The target is human DDX59, a probable ATP-dependent RNA helicase.

Target sequence: NVRQIILWVEDPAKKKKLFEILNDKKLFKPPVLVFVDCKLGADLLSEAVQKITGLKSISIHSEKSQIERKNILKGLLEGDYEVVVSTGVLGRGLDLISVRLVVNFDMPSSMDEYVHQIGRVGRLGQNGTAITFINNNSKRLFWDIAKRVKPTGSILPPQLLNSP

Starting antibody Fv, numbered sequentially along each chain: VH: QVQLQESGPGLVKPSQTLSLTCTVSGYTFTDYWIHWVRQAPGQGLEWMGIINPSGGYTSYAQKFKDRLTISKDTSKNQVVLTMTNMDPVDTATYYCARLDFDFYGEYFDYWGHGTLVTVSS VL: DIVMTQTPLSLPVTPGEPASISCRASQSVSRYLAWYQQKPGQAPRLLIYDASNRATGIPPRFSGSGYGTDFTLTINNIESEDAAYYFCQQRSDYPLTFGEGTKVEIK

Predicted complex (target, then binder):
């Protein structure tokens, strides 16, 4: 069971909003997966998370070797990392990871990807939260997002609901 | 005041190894990633590779992976580019640049002045 | 590697008028597109980062737009000092590839 929260966040404000979430004792429940749409951005953001919050953070994406990715996922399962920043779904290993909080720092390019990413939360009967940052860059998905999230009872941003 | 300065030989013979040093000042060396970009005379910019000075992570363009190494010397605030088996087509101005990531401010991008390396017999 | 294609490669301009340069990526780079200006004998100078944000000290006549694969640098009210080469660079995926460049000339 996944609580889906959609927040309107302009691109320059995304980093600040992420740090607010990670410092919020009610929302932050490690391990946390953060999804971005940029490999360089994943590397930089994970470093910023560690420097600013002190949380053990690392990035994972396809530029890293398969052995390296496997070791990172093992470390996440064993508690060596509190925050992992990822560029989407990285195969079967990530599919087996269950977390308490997912943050879509960048909205995925398709609703299929969105569903897959929030599916990292709440597996094996655990409840969890998925928070997604959205703005006009994902305008073509607004209808699909509203259609999926509105029935869950979550309050959607007015900027999304009032978009033509 | 942030400064990056490339140094190294201006002339290298074919098949020899090039070593260029990027010396930085005006900021904490390990806080920012450094990349190398080259530009052949009269041509565009070519990204070569990047290093995180904090942990030594590197990534290289596929074209250069077999002969390029980027390393660091934290005690000297230096990043070093080493490229083996130089060829006349590698003649270019080589730049180091700081990849700027500023959580609370505007992004800045700082470049060295470049150093021309000519590969010729 | 993501291929960045710039058009035009040469752009004659008249002072006081607007000019536009297009950059197309072979796959989506989201917002992670930078524009640089380079004058002869100098290092590149960052103009625009994240598609539309002006770097510090860049005059407001420079603006950027786009998302995904299609990006535009616009120079309003061209001045003589704007004659230079202009390059886009994607910062989404390694290697961080550049476009071929556009030579802007006063004419």
């Amino acid at each position: 069971n996944v609580r889906q929260i959609i927040l309107w966040v302009e691109d320059p404000a995304k980093k600040k909003k992420l740090f607010e979430i990670l410092n919020d004792k009610k929302l932050f429940k490690p391990p946390v997966l953060v999804f971005v749409d940029c490999k360089l951005g994943a590397d930089l953001l994970s470093e910023a998370v560690q420097k600013i919050t002190g949380l053990k953070s690392i990035s994972i994406h396809s530029e890293k070797s398969q052995i390296e990715r496997k070791n990172i996922l093992k470390g996440l399962l064993e508690g060596d990392y509190e925050v992992v920043v990822s560029t989407g779904v990285l195969g079967r290993g990530l599919d087996l990871i269950s977390v308490r909080l997912v943050v879509n720092f960048d909205m995925p390019s398709s609703m299929d990807e969105y569903v897959h990413q929030i599916g990292r939360v709440g597996r094996l009967g655990q409840n969890g939260t998925a928070i997604t940052f959205i703005n006009n860059n994902s305008k073509r998905l607004f209808w699909d997002i509203a259609k999926r999230v509105k029935p869950t009872g979550s309050i959607l941003p007015p900027q999304l609901l009032n978009s033509p | 005041q942030v400064q990056l300065q490339e140094s190294g030989p201006g002339l290298v013979k074919p098949s020899q190894t090039l070593s260029l040093t990027c010396t930085v000042s005006g900021y904490t060396f390990t806080d920012y990633w450094i990349h190398w970009v080259r530009q052949a005379p009269g041509q565009g910019l070519e990204w070569m590779g990047i290093i995180n000075p904090s942990g030594g992570y590197t990534s290289y363009a596929q074209k250069f992976k077999d002969r390029l190494t980027i390393s660091k010397d934290t005690s000297k605030n230096q990043v070093v580019l080493t490229m083996t088996n130089m060829d006349p087509v590698d003649t270019a101005t080589y730049y180091c640049a700081r990849l700027d990531f500023d959580f609370y401010g505007e992004y800045f991008d700082y470049w060295g002045h470049g150093t021309l390396v000519t590969v010729s017999s | 590697d993501i291929v960045m294609t710039q058009t035009p490669l040469s752009l004659p301009v008249t002072p006081g008028e607007p000019a536009s340069i297009s950059c197309r990526a072979s796959q989506s780079v989201s917002r992670y597109l930078a524009w640089y200006q380079q004058k002869p004998g100098q290092a590149p100078r960052l103009l625009i980062y994240d598609a539309s944000n002006r770097a510090t000290g860049i005059p407001p006549r420079f603006s950027g737009s786009g998302y995904g694969t299609d990006f535009t640098l616009t120079i309003n009210n061209i001045e003589s000092e704007d004659a230079a080469y202009y390059f886009c660079q994607q910062r989404s995926d390694y290697p961080l590839t550049f476009g071929e460049g556009t030579k802007v000339e006063i004419k």

All structures and effects on binding described here are computed predictions, not measurements.

## Candidate 1

What happens with H:Y104→S and H:E106→Y in CDR-H3, plus L:S28→D in CDR-L1 (H: marks the heavy chain, L: the light chain, and target residues have no prefix)?

The calculation is indifferent, so the starting design remains the baseline, the best design so far. The smaller H:S104 trades a glancing contact with I52 for one with P12, H:Y106 reaches L44, and L:D28 grazes S109. The pose shifts and H:D31 loses its salt bridge to K51, so gains and losses may cancel.

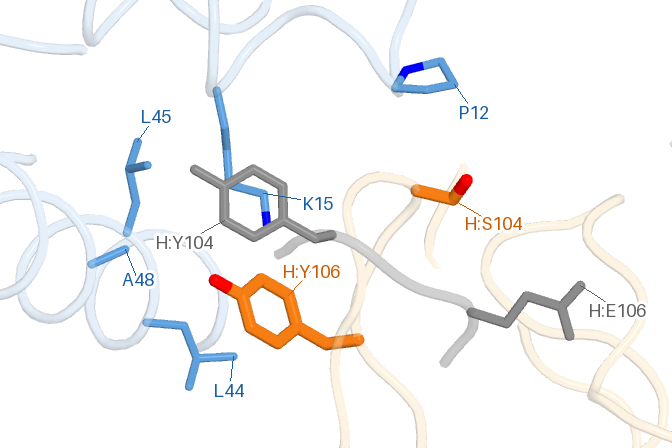
H:Y104→S and H:E106→Y near P12, K15 and L44, with old side chains in gray overlaid on the new pose, new ones in orange and target residues in blue. Throughout, dashed lines are the polar contacts of just the one model drawn; a bond that most other predictions lack is treated as absent in the text.

## Candidate 2

How does H:Y57→N in CDR-H2 fare?

It is neither favored nor disfavored, and the baseline stands. The tyrosine only brushes D43 and E63, and the shorter asparagine makes no lasting contact. The ring here appears to contribute little.

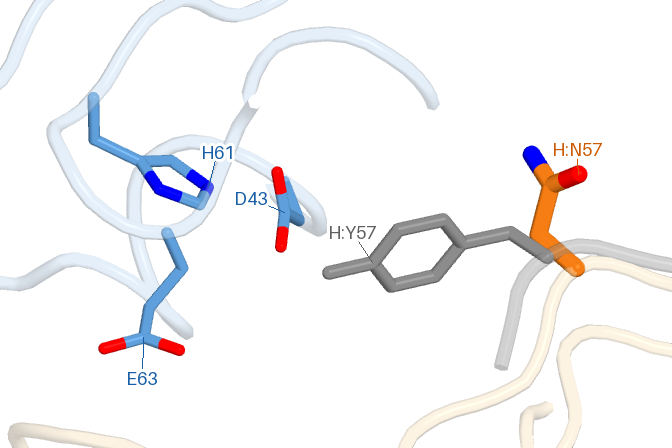
H:Y57→N beside D43, H61 and E63.

## Candidate 3

What if H:Y104→S is paired with L:D50→G in CDR-L2?

The calculation favors the pair, which enters the baseline. Light contact at H:104 again moves from I52 to P12, while neither residue at L:50 engages the target. H:W33 gains L40, and H:F101 leaves A48 for C38 and G41. Trimming side chains may let these rings settle differently, but neither replacement can take the credit alone.

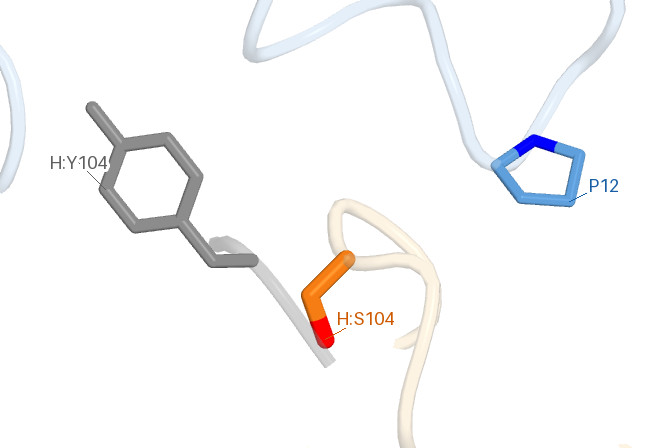
H:Y104→S near P12, with the old binder overlaid on the new pose.

## Candidate 4

What comes of H:W33→L in CDR-H1 with H:Y57→H in CDR-H2?

This candidate is strongly disfavored and is dropped. H:W33 lies against L40, D43 and L44 on a target helix and hydrogen-bonds to E47. Leucine, smaller and without a side-chain donor, keeps only L44. That loss is the likely cause, despite new contacts from H:H57 to K64 and from H:S54 to E47, though it is not tested alone.

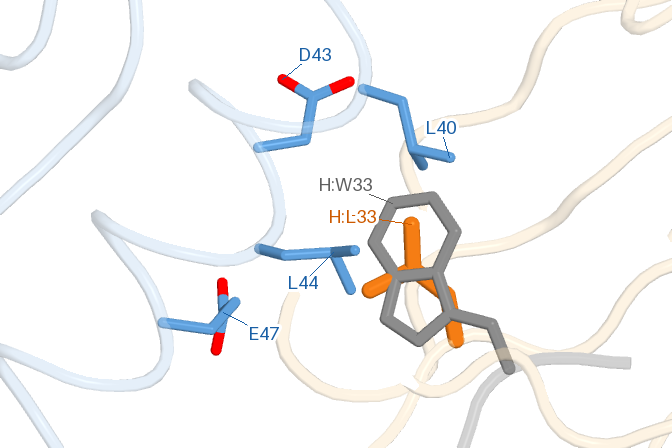
H:W33→L with L40, D43, L44 and E47.

## Candidate 5

How do H:D100→Y and H:F101→W, both in CDR-H3, compare with the baseline?

They are disfavored by the calculation and are not kept. H:100 has no persistent contact either way. H:W101 keeps L44 but exchanges C38 and G41 for K15 and A48. Meanwhile L:Y32 loses its hydrogen bond and packing with D106, so the cost may arise on the light-chain side of the interface.

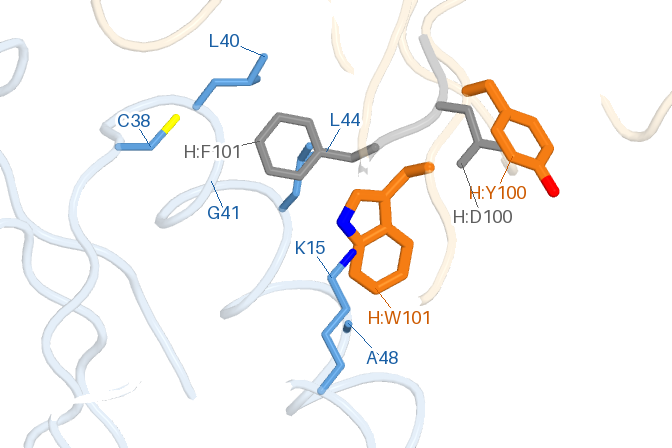
H:F101→W and H:D100→Y with K15, C38, G41, L44 and A48.

## Candidate 6

What is the effect of H:E106→F in CDR-H3 with the reversion L:G50→D?

The calculation disfavors them, leaving the baseline unchanged. H:F106 rests on G41 and L44, where glutamate had no stable contact, and L:50 stays disengaged. However, H:F101 loses C38 and G41, and H:W33 loses L40. The added ring may compete with its neighbors for the same patch.

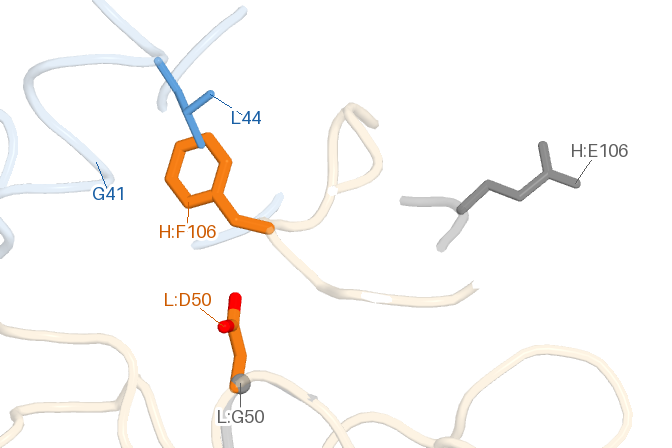
H:E106→F and L:G50→D with G41 and L44, the old binder overlaid on the new pose.

## Candidate 7

What if L:G50→D comes with H:F103→W in CDR-H3?

This combination is favored and becomes the baseline. H:F103 touches K15, L45 and F105, whereas H:W103 spreads across K15, K16, F19 and I52. The broad indole plausibly suits this mix of lysine carbon chains and hydrophobic groups. The H:D102 backbone also gains a hydrogen bond to K15. L:D50 still has no regular partner on the target, though an indirect role remains possible.

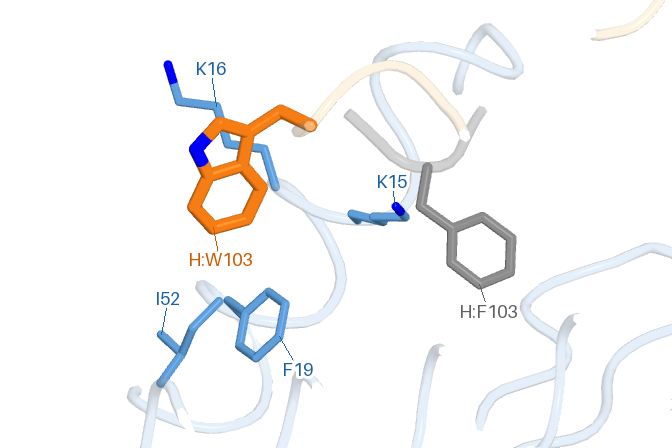
H:F103→W among K15, K16, F19 and I52, with the old binder superimposed.

## Candidate 8

How does the design respond to H:W103→F, with L:S30→K in CDR-L1 and L:N53→K in CDR-L2?

The set is disfavored by a wide margin and is discarded. H:F103 keeps K15 but leaves K16, F19 and I52 for L44 and A48. L:K30 hydrogen-bonds to the backbone of D37, the residue that serine already engages, and L:K53 swaps a faint P12 contact for a salt bridge to D11. These links may fail to repay the losses at K15: its hydrogen bond with H:D102 and its salt bridge with H:E106.

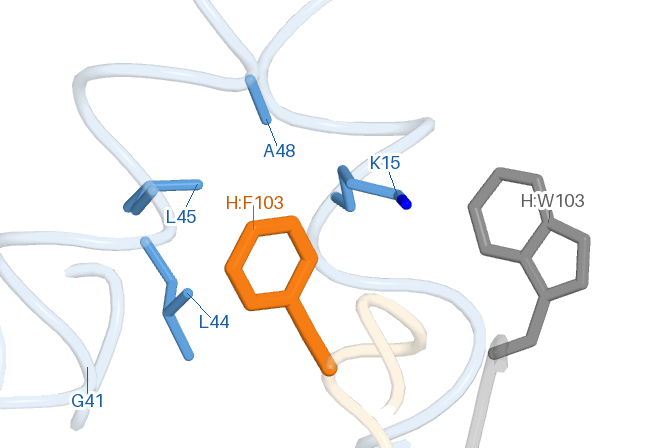
H:W103→F near K15, L44, L45 and A48, with the old binder superimposed.

## Candidate 9

What do H:D100→H, H:W103→F and H:E106→F do together in CDR-H3?

The calculation shows no clear preference, so the baseline stays. Here H:F103 holds K15, K16 and F19, losing only I52. H:F106 gives up the K15 salt bridge but covers C38, L40, G41 and L44, which may compensate. H:100 stays off the target, so contacts do not explain any part the histidine plays.

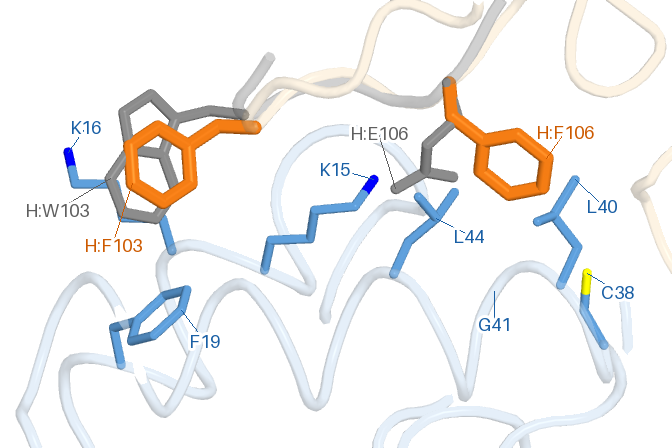
H:W103→F and H:E106→F with K15, K16, F19, C38, L40, G41 and L44.

## Candidate 10

And if H:W103→F is combined with H:D100→Y and L:D50→G?

This version is disfavored and set aside. H:F103 sits against K15, L45 and F105, away from K16, F19 and I52, and the H:D102 backbone loses its bond to K15. Neither H:Y100 nor L:G50 engages the target. Where phenylalanine settles seems to depend on the surrounding replacements.

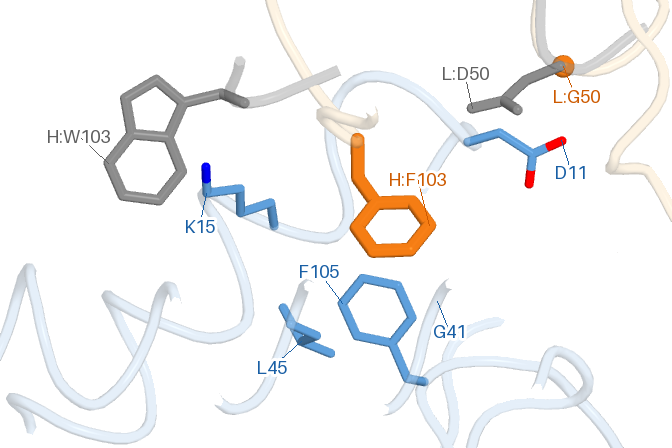
H:W103→F and L:D50→G with D11, K15, L45 and F105, the old binder overlaid on the new pose.

## Candidate 11

What results from H:Y57→H in CDR-H2 with H:F101→W in CDR-H3?

The calculation slightly favors the pair, and both are carried forward. H:H57 gives up marginal contacts with D43 and E63. H:F101 only skims K15 in the baseline, whereas the larger H:W101 leans on K15 and A48, and the H:G105 backbone gains a hydrogen bond to K15. Fuller enclosure of that lysine may explain the small gain. Each replacement also appears in an earlier disfavored candidate, so context seems to matter.

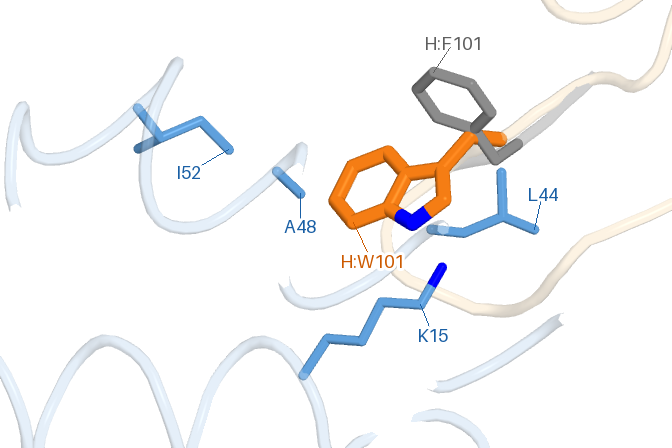
H:F101→W with K15, L44, A48 and I52.

## Candidate 12

How does L:R91→W in CDR-L3 fare?

It is disfavored, and the arginine stays. L:R91 only grazes C38 and L40, while tryptophan presses against L40. Although H:D31 gains a salt bridge to K51, H:L99 loses L40 and L44, and H:W101 loses A48. The bulky ring probably disturbs packing that the heavy chain already supplies.

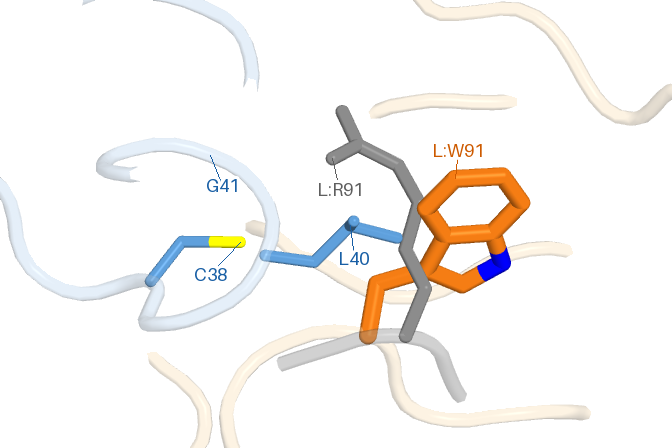
L:R91→W beside C38, L40 and G41.

## Candidate 13

What do H:D100→H, H:W103→F and H:E106→F do now that the baseline carries H:H57 and H:W101?

This time the calculation disfavors them, and they are not adopted. As in candidate 9, H:H100 stays off the target, H:F103 loses I52, and H:F106 trades the K15 salt bridge for wider packing around L40. These near-identical contacts do not explain the different outcome. Perhaps the loop accommodates the set less easily alongside H:W101.

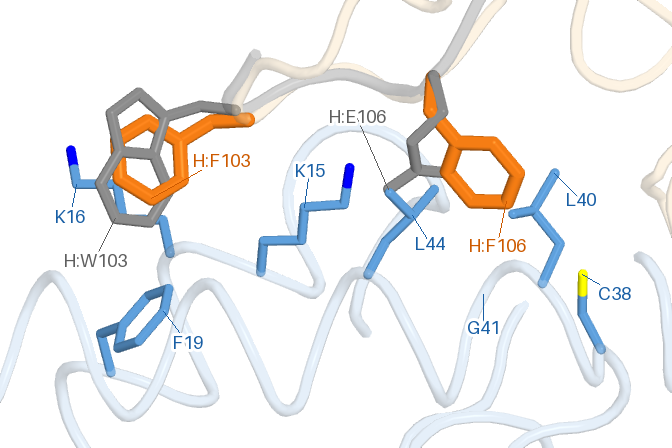
H:W103→F and H:E106→F among K15, K16, F19, C38, L40, G41 and L44.

## Candidate 14

What follows from H:W101→E and H:E106→D in CDR-H3, with L:R31→Y in CDR-L1?

The candidate is disfavored, and the baseline holds. H:E101 leaves K15 and A48 for L44 and brings its negative charge close to E47. The shorter H:D106 loses both the K15 salt bridge and the L44 contact. L:Y31 still touches D11 and hydrogen-bonds to the target's D106, and it removes a positive charge near K14, but it cannot form arginine's salt bridges to those acids. Any of the replacements could contribute.

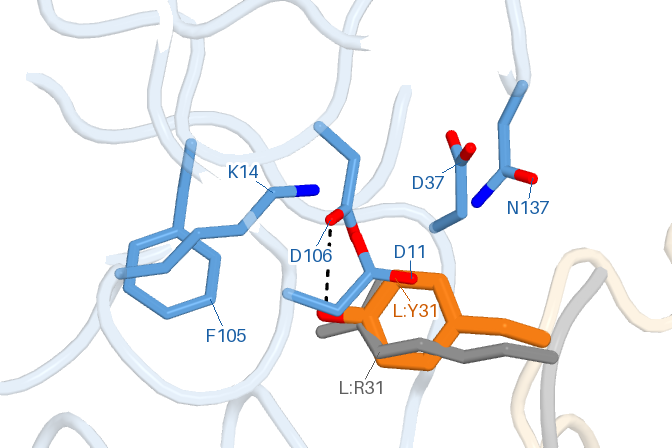
L:R31→Y with target residues D11, K14, D37 and D106.

## What the predictions favor

The best design overall is candidate 11, strongly favored over the start. It carries H:Y57→H, H:F101→W, H:F103→W and H:Y104→S, with the original light chain.

Final sequence: VH: QVQLQESGPGLVKPSQTLSLTCTVSGYTFTDYWIHWVRQAPGQGLEWMGIINPSGGHTSYAQKFKDRLTISKDTSKNQVVLTMTNMDPVDTATYYCARLDWDWSGEYFDYWGHGTLVTVSS VL: DIVMTQTPLSLPVTPGEPASISCRASQSVSRYLAWYQQKPGQAPRLLIYDASNRATGIPPRFSGSGYGTDFTLTINNIESEDAAYYFCQQRSDYPLTFGEGTKVEIK

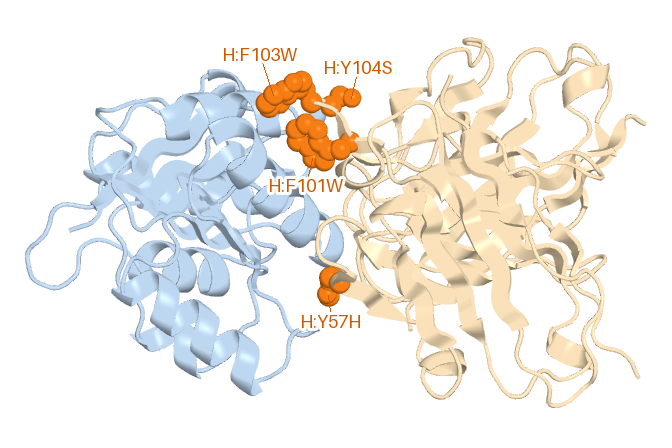
The final complex, with the target in pale blue, the binder in pale orange and side chains that differ from the start as orange spheres.

Around K15, the predictions favor large aromatic side chains backed by polar partners. H:W103 spans K15, K16, F19 and I52, and H:W101 covers K15 and A48. H:E106 is long enough to pair with the lysine's charge, the backbones of H:D102 and H:G105 add hydrogen bonds, and the small H:S104 fits against P12.

Along the helix from K39 to E47, they favor hydrophobic cover with polar edges. H:W33, H:L99 and L:L96 together cover L40 and L44, while H:W33 bonds to E47, L:Y94 to D43 and L:D93 to K39. The target's acidic D11, D37 and D106 are met by the positive L:R31 and the hydroxyls of L:S30 and L:Y32.

The calculation argues against tryptophan at L:91. Less certainly, because the replacements come in groups, it argues against shrinking H:W33, returning H:103 to phenylalanine, placing tyrosine at H:100 or an acid at H:101, and giving up the salt bridges of H:E106 and L:R31. Added bulk appears to be favored where it extends the packing without dislodging the neighbors that already hold the target.